# Side-chain swaps in a minibinder for glutamyl-tRNA amidotransferase

An arginine projects from a target helix beside a patch of leucine and alanine, offering a binder both hydrogen bonds and a long flank to lean against. It marks the site studied here on glutamyl-tRNA amidotransferase from Actinomycetota, of which this sequence may be a single domain.

Target: MTTLKEQLHEDLTAAIKARDELISSTLRLTLAAVTSAEVAGSTKRELSDDEVLQVIGKESKKRREAATAFEGAGRAEQAARERAEGEVLAGYLPKQLTDEELAGIVAAAVAESGASGPQGMGAVMKLVRPKVDGKADGGRVAAAVKAALAG

Starting 71-residue binder: DEQRRDNIAFVASSFQRVLDNSGNKLAPLDELYEKLMERFRDDPIVQQAIMNLHLAAKREAEVRQQRAAQQ

The predicted pose of the binder on its target:
């Protein structure tokens, strides 16, 4: 079974051979982020597949934010590049929850917790997070919980 | 193996330090890259890390240049 980090290296090698600069550059940047995470702690270690997925998700978020900033500044070419890199990374992320699936998970957690209003945010998030980890962005999850608690 | 991980940690911290001190300048990152590639010329795994980390540091510096030009 090939690890996710091994898959990234294999895909980088293939992109270099194919002279695909978009993919090769995106994967080098992602592997740099993995390397940085592996050496950042007091105990240097290899990341698990789940941790590599978290790195990829963070890198994807960076591209989304950069694209928005460039678009707002009228830098359409740079915004398009950031979006293209984001699409490369999206291919490695697990299939994301639909809004309906997320709302269902959140509604069940609200019912289980018995929480209402903004004071219940923490309790609901504690129940929701394990069910959505890797399948929905944290900001998206928080917004869904906030909406559910208001309703 | 332990030494290689220490070398990669040194490389990563070195690029981060130059980024923190030089802001959005590219030349100090290129100078560091050349020194590190020569220093670790005998270890292809460390050299691959240098190549990847150099690209990431330059990308961050270029993003900073773009944002500064808009201010």
């Amino acid at each position: 079974m090939t690890t996710l980090k091994e898959q990234l290296h294999e895909d980088l090698t293939a992109a270099i051979k194919a002279r695909d600069e978009l993919i090769s550059s995106t994967l080098r940047l992602t592997l740099a982020a993995v390397t940085s995470a592996e050496v950042a702690g007091s105990t240097k270690r290899e990341l698990s597949d789940d941790e590599v997925l978290q790195v990829i998700g963070k890198e994807s978020k960076k591209r989304r934010e950069a694209a928005t900033a460039f678009e707002g500044a009228g830098r359409a070419e740079q915004a398009a590049r950031e979006r293209a890199e984001g699409e490369v990374l999206a291919g490695y992320l697990p299939k994301q929850l639909t809004d309906e699936e997320l709302a269902g998970i959140v509604a069940a957690a609200v019912a289980e917790s018995g929480a209402s209003g903004p004071q219940g945010m923490g309790a609901v998030m504690k129940l929701v997070r394990p069910k959505v980890d890797g399948k929905a962005d944290g900001g998206r999850v928080a917004a869904a919980v906030k909406a559910a608690l208001a309703g | 193996d332990e030494q290689r991980r220490d070398n990669i940690a040194f490389v990563a911290s070195s690029f981060q330090r130059v980024l923190d001190n030089s802001g959005n300048k590219l030349a100090p990152l290129d100078e560091l890259y050349e020194k590190l590639m020569e220093r670790f010329r005998d270890d292809p795994i460390v050299q691959q890390a240098i190549m990847n980390l150099h690209l990431a540091a330059k990308r961050e510096a270029e993003v900073r240049q773009q944002r500064a030009a808009q201010q």

All structures, and all judgments of whether a swap helped or hurt binding, were computed rather than measured.

At the start, binder helix 3 ran past that arginine, target R28, and its neighbours L29 and A32, reaching target E82, E85 and F70. Binder helix 1 met target V39 and the loop residue K44. Each round altered the reference, meaning the best design up to that point, and was compared with it.

## Round 1: D1S

D1S was expected to raise affinity for the target. Neither aspartate nor serine at the binder's N-terminus made a lasting contact, so the interface did not explain the gain. S1 was carried forward.

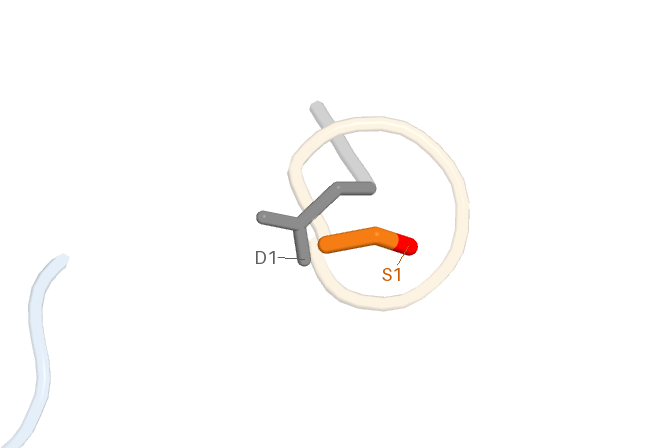
D1S, with the old side chain gray and the new one orange; target residues, blue in close-ups, were too distant to draw. In every panel, a dashed line is a polar contact in that particular model; the text goes by what most predictions agree on, which may be fewer bonds.

## Round 2: R5E

The predicted change in binding for R5E was a large decrease. In helix 1, arginine had rested against target K44; with glutamate, the binder could not be placed reliably. The shorter side chain may have covered the loop less well, despite a charge complementary to lysine.

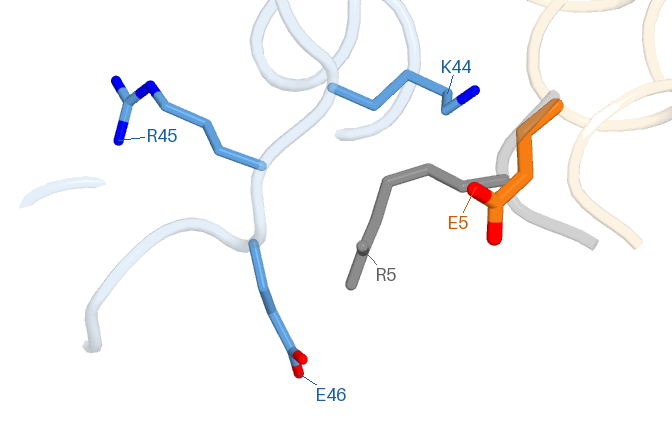
R5E beside target K44, R45 and E46.

## Round 3: A12W and R59E

Compared with the reference, A12W with R59E produced much looser predicted binding. Binder A12 had grazed target V39, while R59 had formed salt bridges with target E82 and E85. No dependable complex emerged. Charge repulsion or tryptophan's bulk could have been responsible.

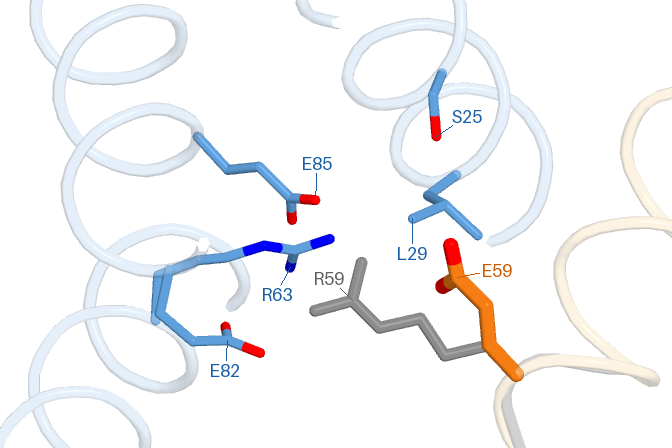
R59E, overlaid on the reference pose, near target L29, R63, E82 and E85.

## Round 4: L55A and Q66M

In short, the prediction for L55A with Q66M was far worse. Alanine gave up leucine's contacts with target S25, R28 and L29. Methionine lay against target A69 and F70, where glutamine had only skimmed the surface, but the binder shifted and lost packing elsewhere. The swaps' effects could not be separated.

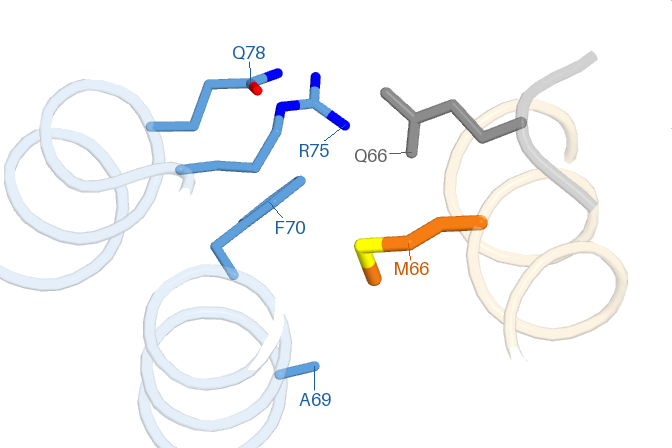
Q66M with target A69, F70, R75 and Q78.

## Round 5: L53F

In this binder, L53F sharply reduced modelled binding. The ring kept leucine's contact with target A32 and reached S36, but neighbouring binder N52 lost its hold on target R28 and A32. The added bulk probably displaced this stretch of helix 3.

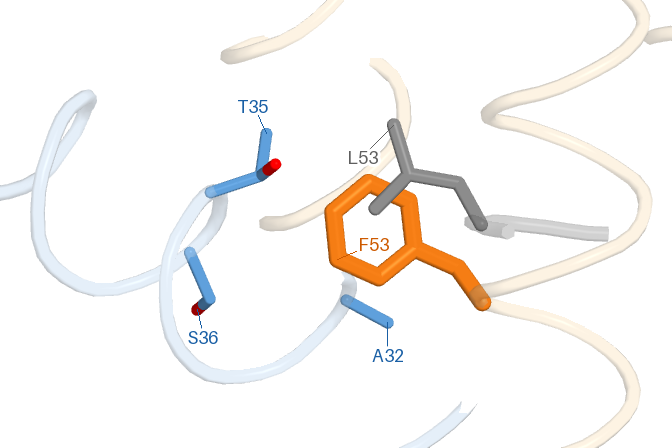
L53F beside target A32, T35 and S36.

## Round 6: L55I

L55I was expected to lower affinity greatly. Leucine had spanned target S25, R28 and L29; isoleucine retained only L29, and binder N52 lost its hydrogen bond to R28. These side chains are isomers, so shape seemed to matter beyond hydrophobicity.

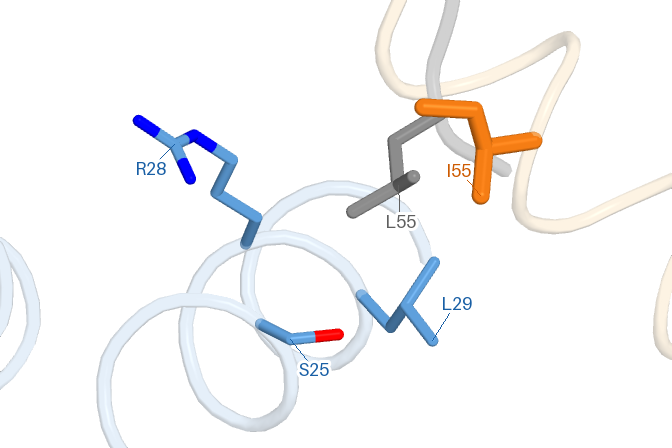
L55I with target S25, R28 and L29.

## Round 7: I8N

For I8N, the computed effect was a steep fall in binding. The helix 1 isoleucine had only brushed target T35 and V39, yet asparagine left the binder's placement uncertain. Such light contacts hardly explained the loss, though isoleucine may have supported the binder's own fold.

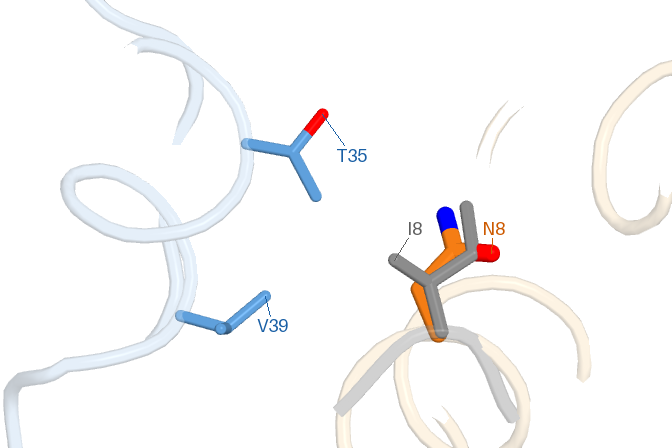
I8N, overlaid on the reference pose, near target T35 and V39.

## Round 8: N52H and R59H

Against the reference, N52H with R59H gave far weaker predicted binding. Binder H52 still touched target R28, but without asparagine's hydrogen bond or its contact with A32. Binder H59 hydrogen-bonded to target E82 but, being largely neutral, did not replace arginine's salt bridges. Either loss could have mattered.

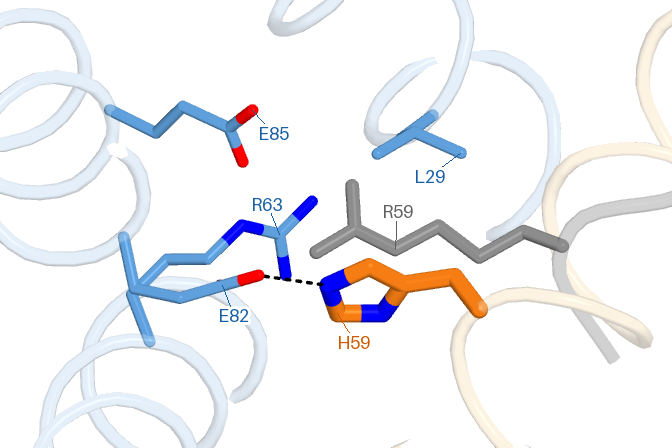
R59H among target L29, R63, E82 and E85.

## Round 9: L55Q

The computed verdict on L55Q was much worse. Glutamine scarcely reached target R28 and L29, where leucine had nestled, and binder R5 parted from target K44. A polar amide presumably suited this largely nonpolar surface poorly.

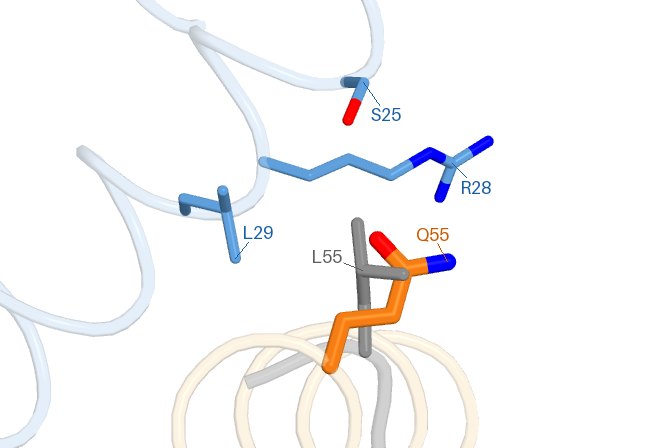
L55Q beside target S25, R28 and L29.

## Round 10: L53D

L53D severely weakened predicted binding. Leucine had covered target A32, whereas the aspartate variant found no convincing position. An alanine methyl offers nothing to compensate for burying a charge, a likely source of the penalty.

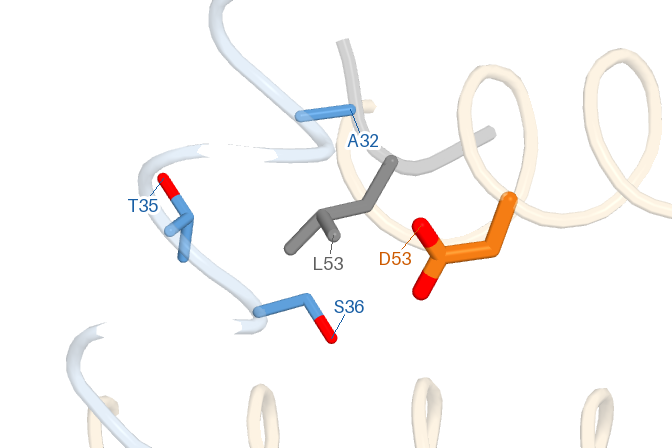
L53D with target A32, T35 and S36.

## Round 11: N52K

N52K was expected to cost a great deal of affinity. Asparagine had hydrogen-bonded to target R28 and touched A32; with lysine, the complex was uncertain. Charged lysine cannot accept a hydrogen bond and may have repelled the arginine.

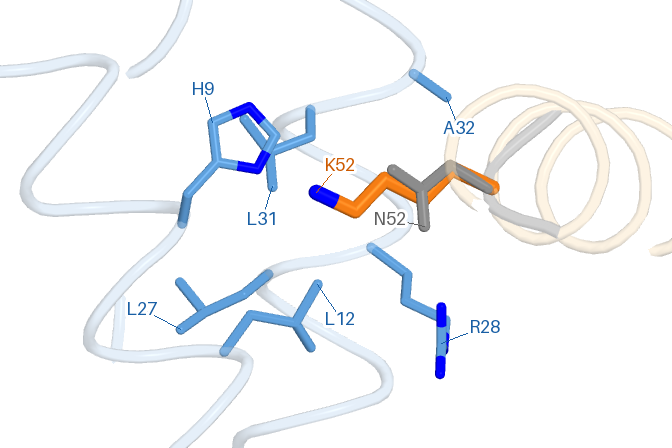
N52K, overlaid on the reference pose, near target R28, L31 and A32.

## Round 12: I8Q

The modelled change for I8Q was a large drop in binding. Replacing the isoleucine at the fringe of target T35 and V39 again left no trustworthy complex. Both amides had fared poorly, suggesting a need for hydrophobic character that the contacts alone did not reveal.

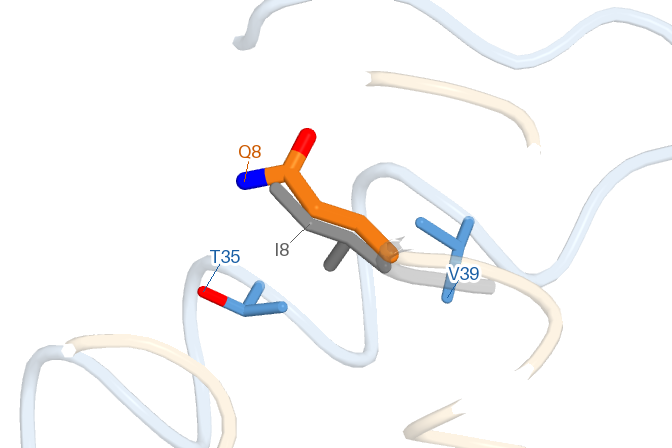
I8Q, overlaid on the reference pose, beside target T35 and V39.

## Round 13: Q48E

Relative to the reference, Q48E produced tighter predicted binding. In helix 3, glutamine had made glancing contact with target L12, while glutamate formed a hydrogen bond to target H9. A carboxylate is a good acceptor, and its charge may also have suited nearby target R28. E48 joined S1 in the reference.

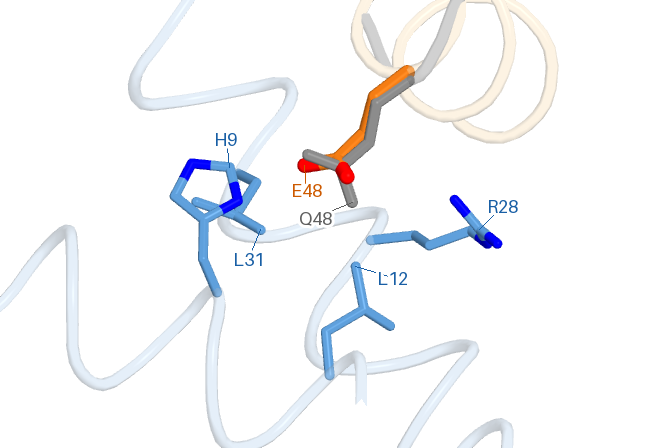
Q48E with target H9, L12, R28 and L31.

## Round 14: R5G

Put briefly, R5G was predicted to be far worse. Glycine kept little of arginine's contact with target K44, and binder E48 traded target H9 for a salt bridge with R28. Removing the side chain probably loosened the grip on the loop and may have destabilized helix 1.

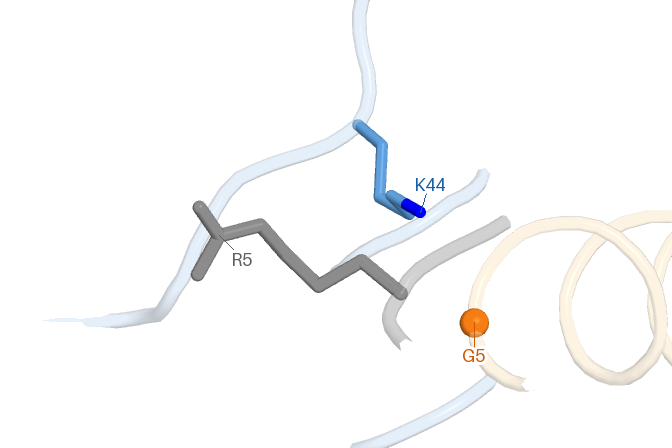
R5G beside target K44.

## Round 15: A9Y and N52E

Together, A9Y and N52E greatly reduced computed binding. Binder A9 had fitted against target V39 and K44, and N52 against target R28 and A32. The variant had no reliable placement. Either larger side chain might have crowded a close fit.

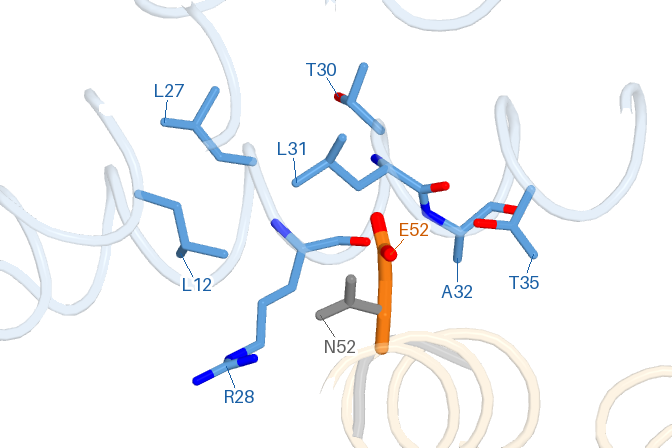
N52E, overlaid on the reference pose, near target R28, L31 and A32.

## Round 16: N52M and R59Y

N52M with R59Y was expected to lower affinity substantially. Methionine lay along target R28, L31 and A32, while tyrosine touched target L29, K62 and R63 and hydrogen-bonded to E82. Broader packing apparently did not make up for losing asparagine's hydrogen bond and arginine's salt bridges, though neither swap was isolated.

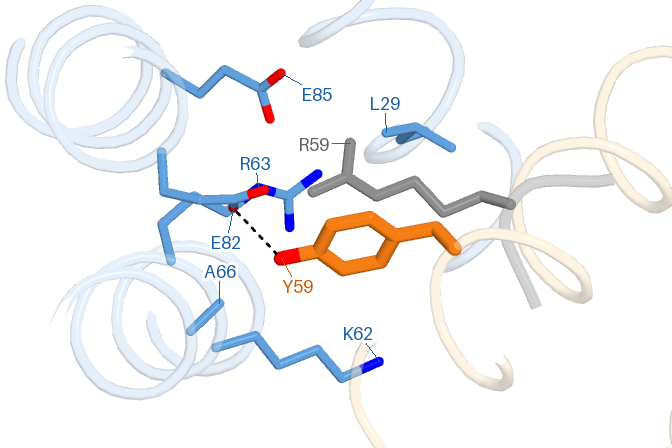
R59Y among target L29, K62, R63, E82 and E85.

## Round 17: E48R

The predicted result of E48R was a large loss of binding. The hydrogen bond to target H9 disappeared, and arginine found no stable partner. The binder shifted, separating its M51 from target R28 and breaking N52's hydrogen bond. Repulsion from R28 was a plausible cause.

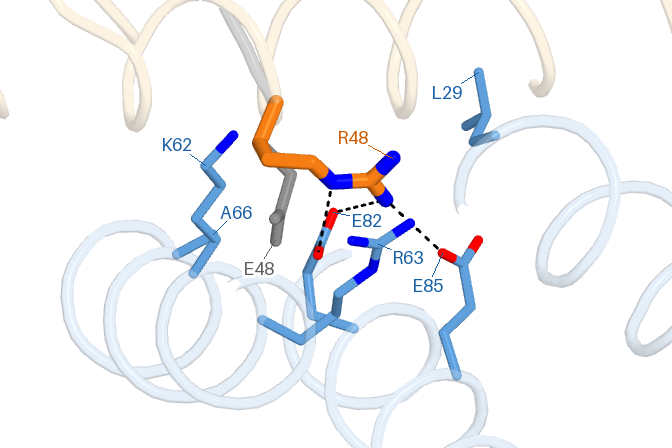
E48R, with the old binder overlaid on the new pose and target L29, K62, R63, E82 and E85 drawn.

## Round 18: M51E and L55E

Next to the reference, M51E with L55E gave much looser modelled binding. Binder position 51 lost its packing against target R28, and position 55 kept only target L29. Simply adding negative charge near R28 seemed a poor substitute for nonpolar contact, although each swap's share was unknown.

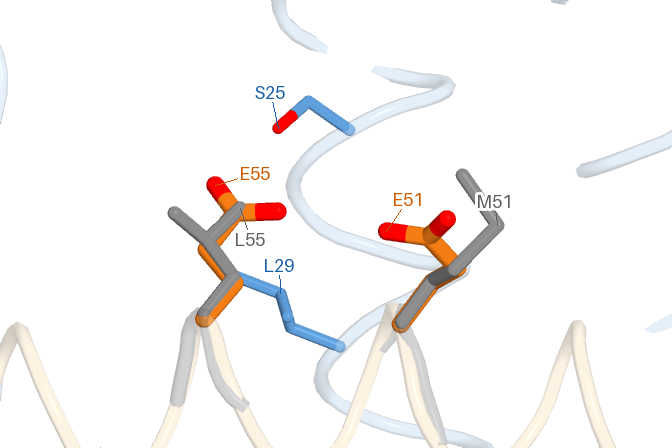
L55E and M51E near target S25 and L29, with the old binder overlaid on the new pose.

## Round 19: R5W and Q66A

In a word, the prediction for R5W with Q66A was better. Where arginine had met only target K44, tryptophan spread across E38, V39, K44, R45 and E46. Alanine settled against target A69 and F70, replacing glutamine's faint contacts, and binder E62 also reached F70. Closer packing at either end could have supplied the gain, and both swaps were kept.

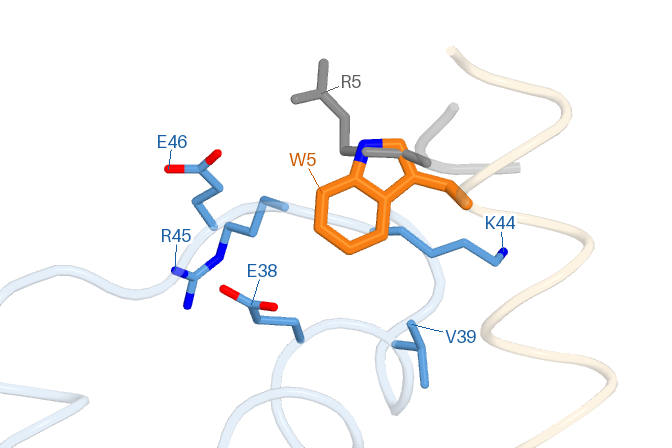
R5W with target E38, V39, K44, R45 and E46.

## The best design: D1S, R5W, Q48E and Q66A

The round 19 design ranked highest, with predicted binding far better than that of the start.

Final binder: SEQRWDNIAFVASSFQRVLDNSGNKLAPLDELYEKLMERFRDDPIVQEAIMNLHLAAKREAEVRQARAAQQ

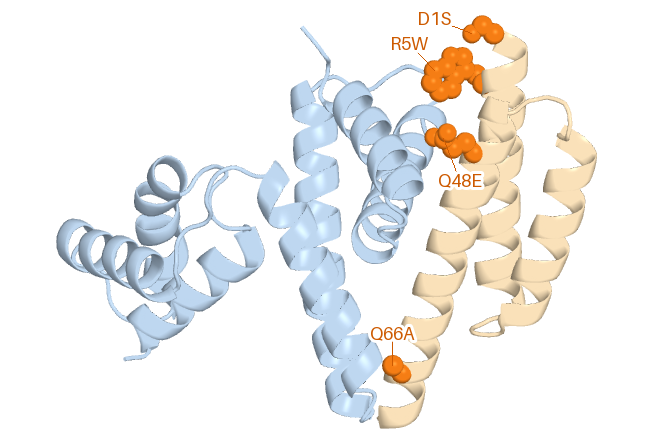
The final complex, with the target pale blue, the binder pale orange and the side chains from D1S, R5W, Q48E and Q66A as orange spheres.

## What this target wants from a binder

Around target R28, L29 and A32, the predictions favored a precise fit from helix 3: a compact hydrogen-bonding asparagine at binder position 52 and leucines at 53 and 55. On either side, they favored glutamate at 48, facing target H9, and arginine at 59, bridging to target E82 and E85.

Near target V39 and K44, the preferred helix 1 carried a broad aromatic at 5 and hydrophobic isoleucine at 8. It also retained a small alanine at 9 and a salt-bridging aspartate at 6, which was never varied. At the other end, alanine at binder position 66 suited target A69 and F70, although it was assessed only together with W5.

The predictions argued against reversing the charge at binder position 48, placing polar residues at 8, 53 or 55, and shortening the side chain at 5. They also disfavored every variant that gave up N52 or R59. Even hydrophobic replacements at 53 and 55 were costly when they changed leucine's size or branching.